The binder covered a patch of strands and connecting loops on a PEGA domain-containing protein from Rhodospirillales. This surface mixed hydrophobic and charged side chains with glycines, whose backbone lay open to hydrogen bonding.

Target sequence: MKTRTLSLLALLALAACTYPTTTVRTVDTRPQLAFANASPTAVLLVNGVSMGPVSSFDGKNRTLQLDRGTHKVEVQDGGRLVFSQSVYLGDDMTKTITLPN

Starting antibody Fv: VH: EVQLQESGPSLVKPSQTLSLTCSVTGDSITSYYWSWIRKFPGNKLEYMGYIYGEDSAVYHPSLKSRISITRDTSKNQHYLQLSSVTTEDTATYYCANSVNNYWGEGTLVTVSA VL: DIVLTQSPATLSVTPGDSVSLSCRASQSVFLFLHWYQQKSHESPRLLIKYGSTLASGIPSRFSGSGSGTDFTLSINSVETEDFGMYFCQQTLRTVQTFGGGTKLEIK

Co-folded model of the target and the binder:
Amino acid sequence: MKTRTLSLLALLALAACTYPTTTVRTVDTRPQLAFANASPTAVLLVNGVSMGPVSSFDGKNRTLQLDRGTHKVEVQDGGRLVFSQSVYLGDDMTKTITLPN
Amino acid sequence: EVQLQESGPSLVKPSQTLSLTCSVTGDSITSYYWSWIRKFPGNKLEYMGYIYGEDSAVYHPSLKSRISITRDTSKNQHYLQLSSVTTEDTATYYCANSVNNYWGEGTLVTVSA
Amino acid sequence: DIVLTQSPATLSVTPGDSVSLSCRASQSVFLFLHWYQQKSHESPRLLIKYGSTLASGIPSRFSGSGSGTDFTLSINSVETEDFGMYFCQQTLRTVQTFGGGTKLEIK
């Protein structure tokens, strides 16, 4: 019968038609971390992991992308620990830390 | 004028735990990371690990199951423990902050039955 | 792990010769490469820090060059007290590593 066939095709067509391919444009909103006044001999540790030279994360050429939340940020320079703080990073922010001389 | 001195046993039996103390004078240990480095017969150096911050430690992956580096800031000392030793752990052990040229005199530890 | 490859393994020279020792990193260590000397029965001694900076109290006949992956320690006019082991170390990455060493010996 036309009515049963139309109901089944209409349900399949509605599922197909009402299920658009959503191109979700996921902008990466994860926070960015940068540093000012970085010595060329300073090394960055985040949560105990070496991230490389702090001077690489100058906010102009490169930033360090991290997950939202609190991170232990430490800087070693010349065999010394010169900066150590727990730092909160929120989405869509770039935080710049000015290192002490 | 920072000075480091290793202390501990010079002979350890296989399967025992090697325990060494590094005593630091001339500055507070809280401003530095402190390392343990060993030299094997044959003149090979191995960076064993270091301690920094609030007792955070980083270890060589090959040692991670058997090594512990700790510190006591009130005594200005840091410590190495290496468990389940074998004759392959025979080495001269140094405590150090190498980039500041702070080295202990080194202590030879022999692992022998 | 960053592997540091030192070459040659042994270098036999006469005092007065000028020599170069190589350290090559398996990946860039930027300037975080240091050179040490260790003589028999002594603790290691820092010679060069950060690729090219002469450490305090080290004679000017020692010099360092390079960055990234290829580093050189040069000794201009080797003296008799210079014989011994030479090691490079990288301090960029967790875990830090040493090269296998170069033995500088009298010919």

Numbering runs sequentially along each chain. Binder residues are marked VH or VL, and unmarked residues belong to the target. All structures and binding effects were model predictions, so experiments might show something different. Each mutant was built on and compared with the reference, the best design up to that point.

## Mutant 1

VH Asn97His, VH Asn100Trp and VL Thr94Phe replaced residues that hydrogen-bonded to the backbone of Gly79, Gly78 and Ser50, respectively. In silico, the substitutions lowered affinity sharply. No reliable pose emerged, perhaps because bulky rings could not stand in for small polar groups so close to the backbone.

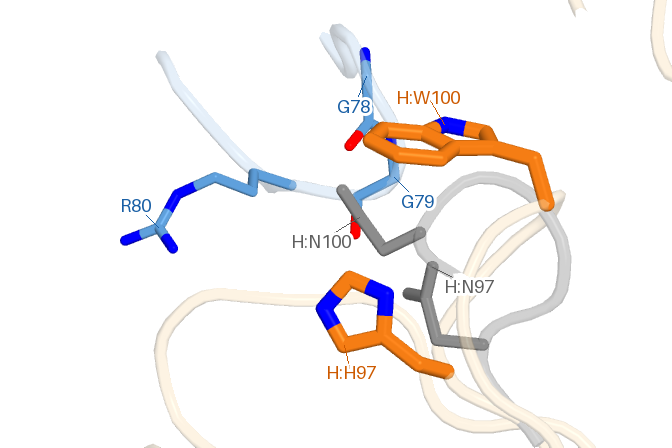
VH Asn100Trp and Asn97His, overlaid on the earlier pose near Gly78, Gly79 and Arg80, with old side chains gray, new ones orange and the target blue. These views use one predicted model apiece and draw its polar contacts as dashes; some don't hold up in repeat predictions, and the text doesn't count them.

## Mutant 2

VH Ser31Arg, VH Val99Leu and VL Leu31Ile changed residues that only grazed the target, at Gly79 to Leu81, Gly78 and Gly79, and Pro40 and Thr41, respectively. With these engineered in, the Fv was predicted to be a tighter partner, and it became the reference. VH Leu99 now packed against both glycines, its longer reach a plausible source of the gain. VL Ile31 remained marginal, and VH Arg31 sat near the like-charged Arg80, an unlikely advantage.

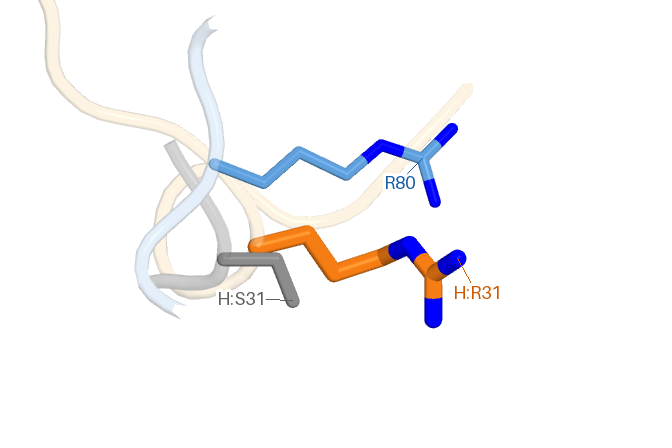
VH Ser31Arg beside Arg80.

## Mutant 3

VL Phe30Asp replaced a ring resting on Pro53, and VL Arg93Ser a side chain brushing Ser50 to Gly52. The prediction was a better binder, and both were carried forward. VL Asp30 still lay against Pro53, while VL Ser93 just reached Ser50. These contacts did not explain the gain.

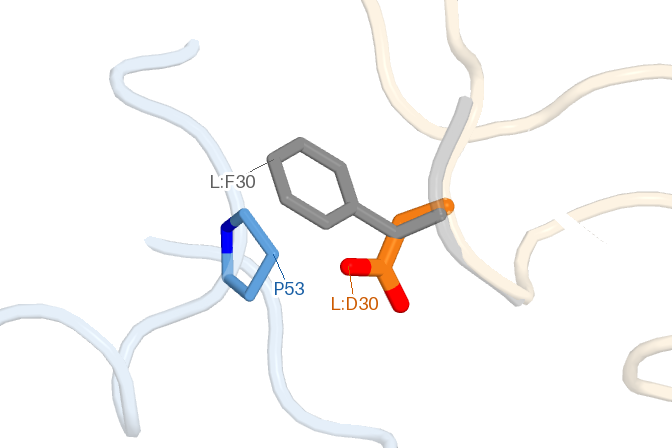
VL Phe30Asp beside Pro53.

## Mutant 4

This mutant combined VH Tyr33Phe, Asn100Arg and Asn101Gly. The tyrosine had packed against Gln76 and Gly79, VH Asn100 had bonded to Gly78, and VH Asn101 had no stable contact. Computed affinity fell steeply. VH Phe33 packed against Gln76, Arg80 and Leu81, but VH Arg100 lost the Gly78 bond, a likely cost. VH Tyr50 also lost a hydrogen bond to Gln76, and VH Leu99 its packing on Gly79.

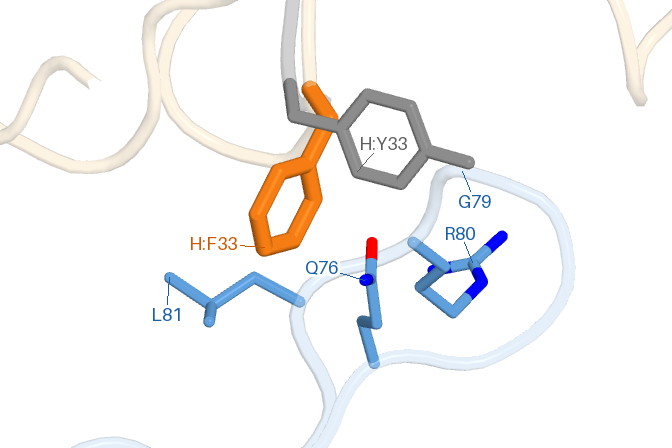
VH Tyr33Phe with Gln76, Gly79, Arg80 and Leu81.

## Mutant 5

VH Asn97Asp and Leu99Gly altered the hydrogen bond to Gly79 and the packing over Gly78 and Gly79, while VL Ile31Val shortened a peripheral residue. The modelled Fv became a far looser partner, with no dependable pose. Aspartate lacks asparagine's side-chain hydrogen-bond donor and glycine has no side chain to pack, so the hold on this loop probably suffered twice.

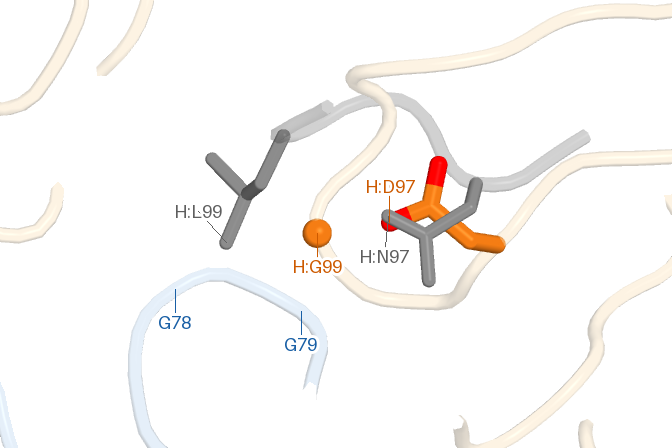
VH Leu99Gly and Asn97Asp, overlaid on the earlier pose near Gly78 and Gly79.

## Mutant 6

VH Tyr33Thr and Tyr52Lys removed two rings, the first lying on Gln76 and Gly79, the second on Glu74 and Leu81 with a hydrogen bond to Glu74. The predicted result was a much worse binder. VH Thr33 kept its backbone bond to Gly79 but packed only against Gln76. VH Lys52 formed a salt bridge with Glu74, which apparently could not repay the lost packing.

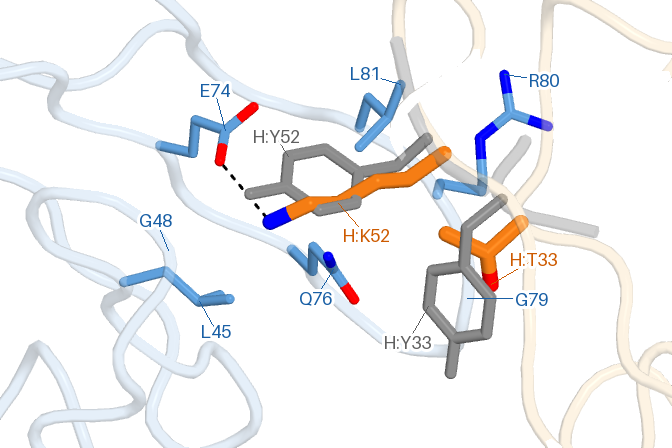
VH Tyr52Lys and Tyr33Thr with Glu74, Gln76, Gly79 and Leu81.

## Mutant 7

VH Tyr32Phe changed the ring on Arg80, VH Tyr52Asn the ring on Glu74 and Leu81, and VL Leu92Val the side chain on Gly52 and Pro53. In silico, affinity dropped greatly, and the pose shifted. VH Phe32 and VL Val92 kept their predecessors' contacts. VH Asn52 still bonded to Glu74 but no longer packed, and VH Leu99 slipped off Gly79, suggesting that reduced packing contributed.

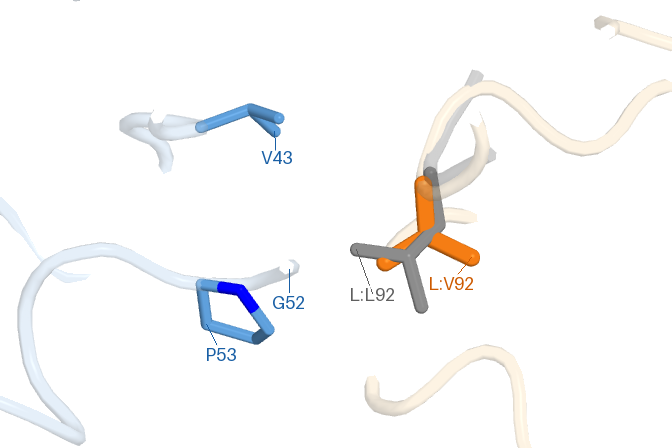
VL Leu92Val with Val43, Gly52 and Pro53.

## Mutant 8

VH Ser56Asn and VL Thr94Asn replaced residues hydrogen-bonded to Lys72 and the Ser50 backbone, respectively. Together they were expected to make the Fv a looser partner. VH Asn56 kept the Lys72 bond, whereas VL Asn94 packed against Ser50 and bonded to the Gly48 backbone instead. Threonine's shorter reach may have suited this strand better.

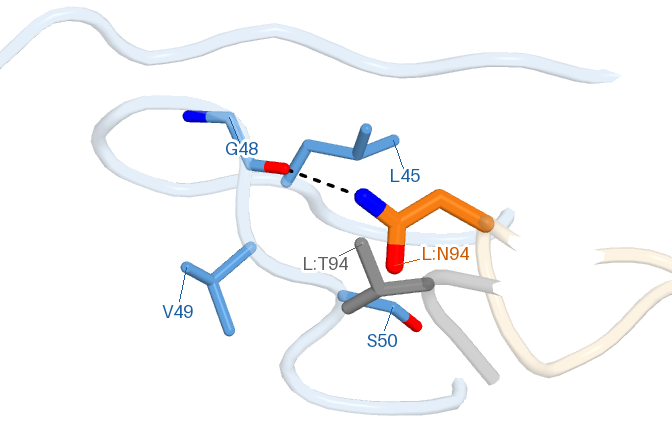
VL Thr94Asn with Leu45, Gly48, Val49 and Ser50.

## Mutant 9

VH Tyr52Leu and Ser56Arg altered the residues bonded to Glu74 and Lys72, respectively. The prediction was essentially no change in binding, and the reference stayed. VH Leu52 made only glancing contacts, but salt bridges appeared from VH Arg56 to Glu74 and from VH Glu54 to Lys72. These may have offset the loss of the ring.

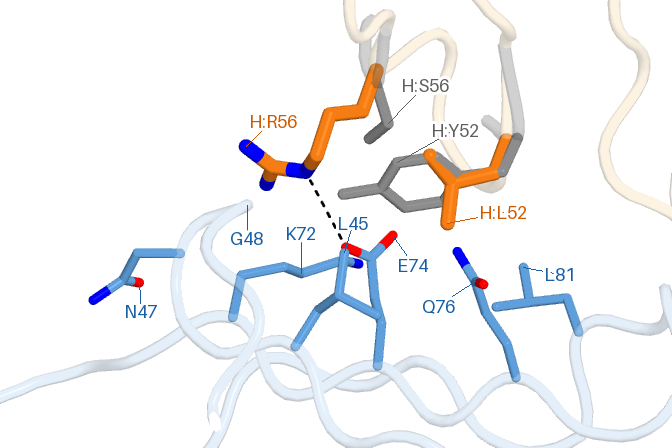
VH Tyr52Leu and Ser56Arg with Lys72, Glu74, Gln76 and Leu81.

## Mutant 10

VL Thr91Asp and Ser93Ala changed residues that skimmed Val43 and Ser50, respectively. In silico, affinity stayed about the same, and neither was kept. The new side chains were equally peripheral, which probably explained the tolerance.

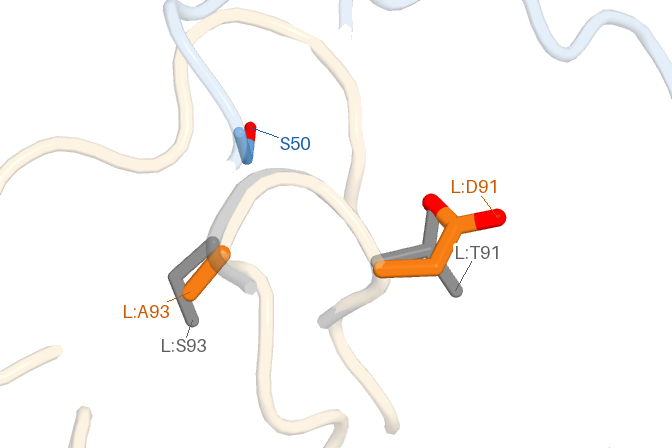
VL Thr91Asp and Ser93Ala near Ser50.

## Mutant 11

VL Ile31Trp enlarged a residue at the edge of Pro40 and Thr41, VL Leu92Tyr enlarged one on Gly52 and Pro53, and VL Thr94Pro replaced a hydrogen-bond partner of Ser50. The Fv was predicted to become a far looser partner. VL Trp31 bonded to the Pro40 backbone and packed against Pro40 and Pro53, and VL Tyr92 kept the old contacts. VL Pro94 packed against Leu45 and Ser50 but lost the hydrogen bond, which may have outweighed the added contacts.

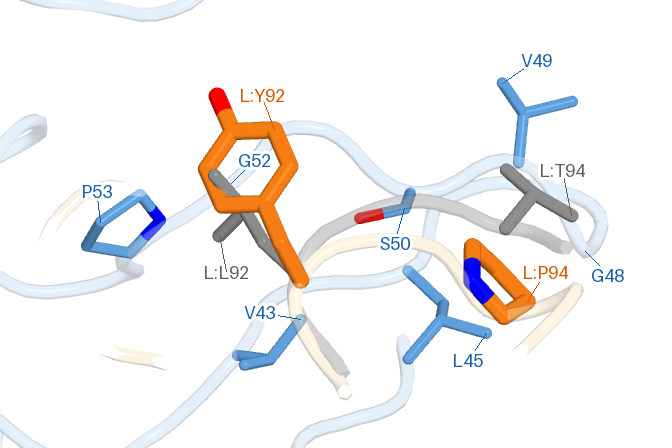
VL Leu92Tyr and Thr94Pro with Leu45, Ser50, Gly52 and Pro53.

## Mutant 12

VH Tyr33Phe, at Gln76 and Gly79, was combined with VH Ser56Asn, at Lys72, and VL Val95Ile, which lacked stable contact. The prediction was a better binder, and it became the reference. VH Phe33 packed against Leu45, Gln76, Arg80 and Leu81, and VH Arg31 gained a backbone bond to Leu81. VH Asn56 and VL Ile95 contributed little contact. Losing the hydroxyl probably let the ring settle among the leucines, and the result pointed to the other substitutions as the trouble in mutant 4.

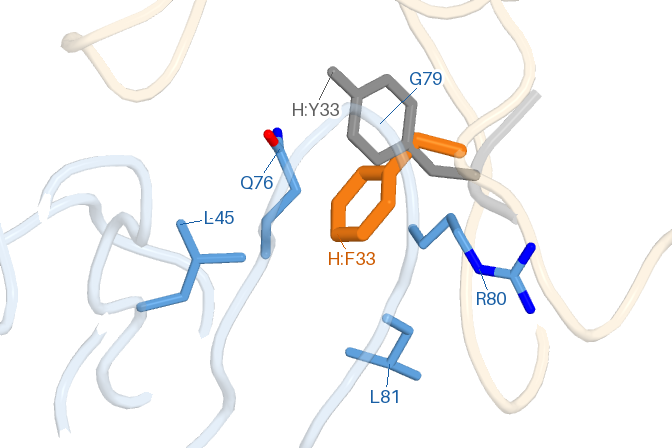
VH Tyr33Phe with Leu45, Gln76, Gly79, Arg80 and Leu81.

## Mutant 13

VH Tyr32Pro removed the ring on Arg80, and VH Phe33Tyr restored the hydroxyl to the ring between Leu45 and Leu81. Modelled affinity fell sharply. The Fv adopted a different pose, with VH Pro32 out of steady contact and VH Tyr33 just brushing Asn47. Proline may have distorted CDR-H1 as well as sacrificing packing.

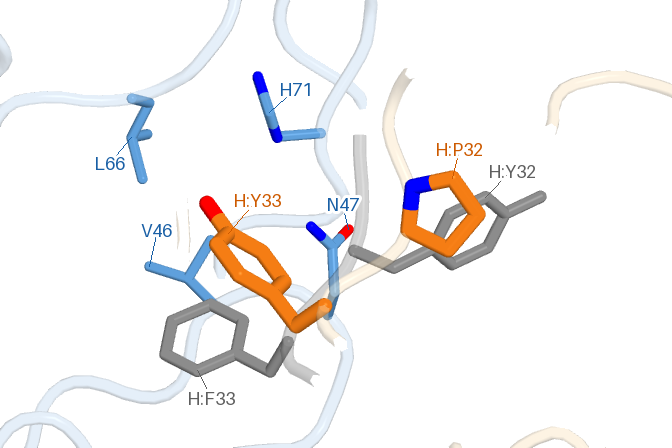
VH Phe33Tyr and Tyr32Pro near Val46, Asn47, Leu66 and His71, with the old binder overlaid on the new pose.

## Mutant 14

VH Phe33Tyr, at the same leucine patch, was joined by VL Ile31Gln and Ser93Arg, at residues grazing Pro40, Thr41 and Ser50. With these, the Fv was expected to be a much looser partner. VL Gln31 bonded to the Pro40 backbone and VL Arg93 remained marginal, but both VH Tyr33 and VH Tyr52 lost their packing on Leu45 and Leu81. This again suggested that the patch preferred a ring without a hydroxyl at VH 33.

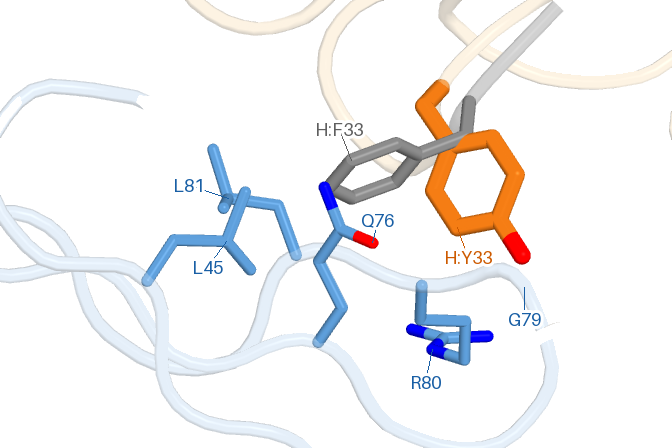
VH Phe33Tyr with Leu45, Gln76, Gly79, Arg80 and Leu81.

## Mutant 15

VH Asn100Thr and VL Tyr50Lys replaced two residues bonded to the Gly78 backbone, the tyrosine also lying on Thr41, while VL Asp30Asn altered the contact with Pro53. The computed result was a far worse binder. The pose shifted, leaving VH Thr100 without stable contact, VL Asn30 grazing Gly78 and Gly79, and VL Lys50 in a salt bridge with Glu74. Losing both Gly78 bonds probably unseated the Fv.

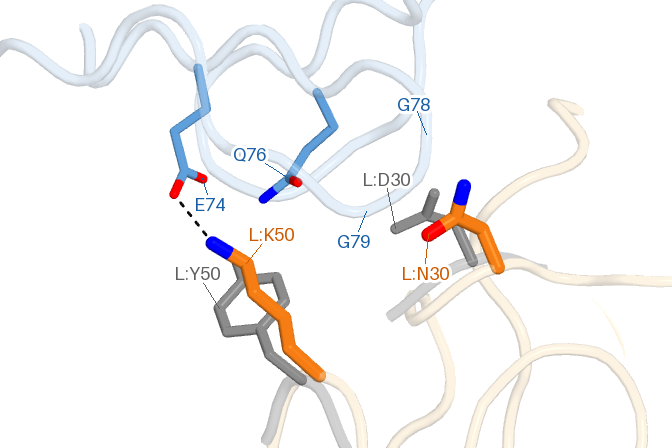
VL Tyr50Lys and Asp30Asn near Glu74, Gln76, Gly78 and Gly79, with the old binder overlaid on the new pose.

## Mutant 16

VH Phe33Ser and Tyr52Trp changed both rings on Leu45 and Leu81, and VH Gly53Thr added a side chain at the edge of Leu81. In silico, affinity fell steeply. VH Ser33 kept only the backbone bond to Gly79, and VH Thr53 made no stable contact. VH Trp52 packed against Glu74, Leu81 and Ser84, but neither replaced ring's position still covered Leu45, a likely cost.

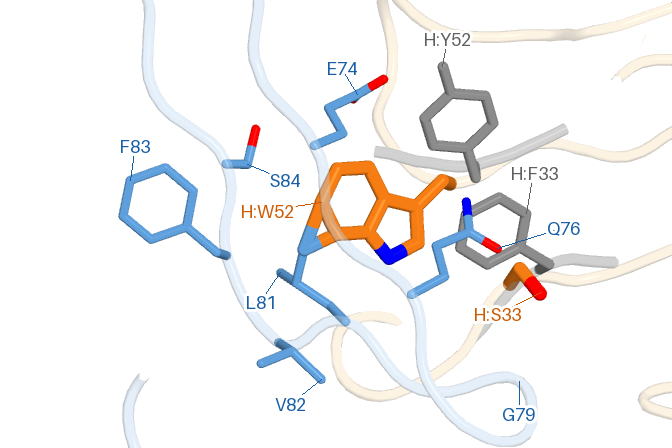
VH Tyr52Trp and Phe33Ser with Glu74, Gln76, Gly79, Leu81 and Ser84.

## What the target wanted

Mutant 12 was the best design, predicted to bind far better than the start and with a confidently modelled interface. It carried VH Ser31Arg, Tyr33Phe, Ser56Asn and Val99Leu, and VL Phe30Asp, Leu31Ile, Arg93Ser and Val95Ile.

Final design: VH: EVQLQESGPSLVKPSQTLSLTCSVTGDSITRYFWSWIRKFPGNKLEYMGYIYGEDNAVYHPSLKSRISITRDTSKNQHYLQLSSVTTEDTATYYCANSLNNYWGEGTLVTVSA VL: DIVLTQSPATLSVTPGDSVSLSCRASQSVDIFLHWYQQKSHESPRLLIKYGSTLASGIPSRFSGSGSGTDFTLSINSVETEDFGMYFCQQTLSTIQTFGGGTKLEIK

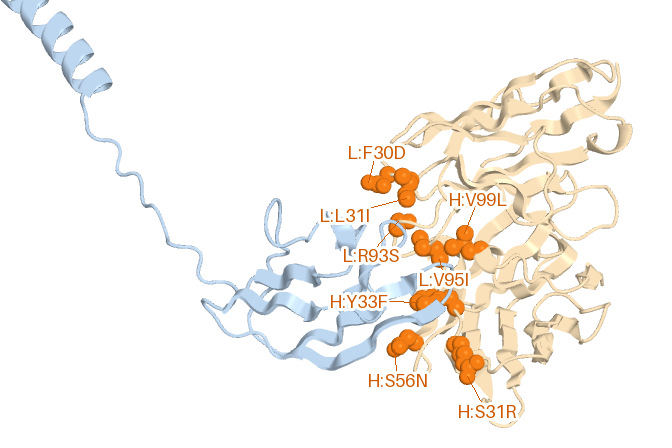
The final complex, with the target pale blue, the binder pale orange and side chains differing from the start as orange spheres.

Substitutions always came in groups, so individual preferences remained inferences. Around Gly78 and Gly79, the predictions favored backbone hydrogen bonds from VH Asn97, VH Asn100 and VL Tyr50, with VH Leu99 packed alongside. Over Leu45, Arg80 and Leu81 they favored rings: VH Tyr32, Phe33 and Tyr52, the last also bonding to Glu74. From Thr41 to Pro53, they favored the small polar VL Thr94 at Ser50, with packing from VL Leu92 and the untested VL Phe32.

The predictions argued against bulky or charged replacements for the backbone-binding residues, proline at VH 32, and small side chains or tyrosine at VH 33. Giving up the VH 52 ring broke even only when VH Arg56 accompanied it, and a lysine salt bridge to Glu74 never made up for the packing and hydrogen bonds that were lost.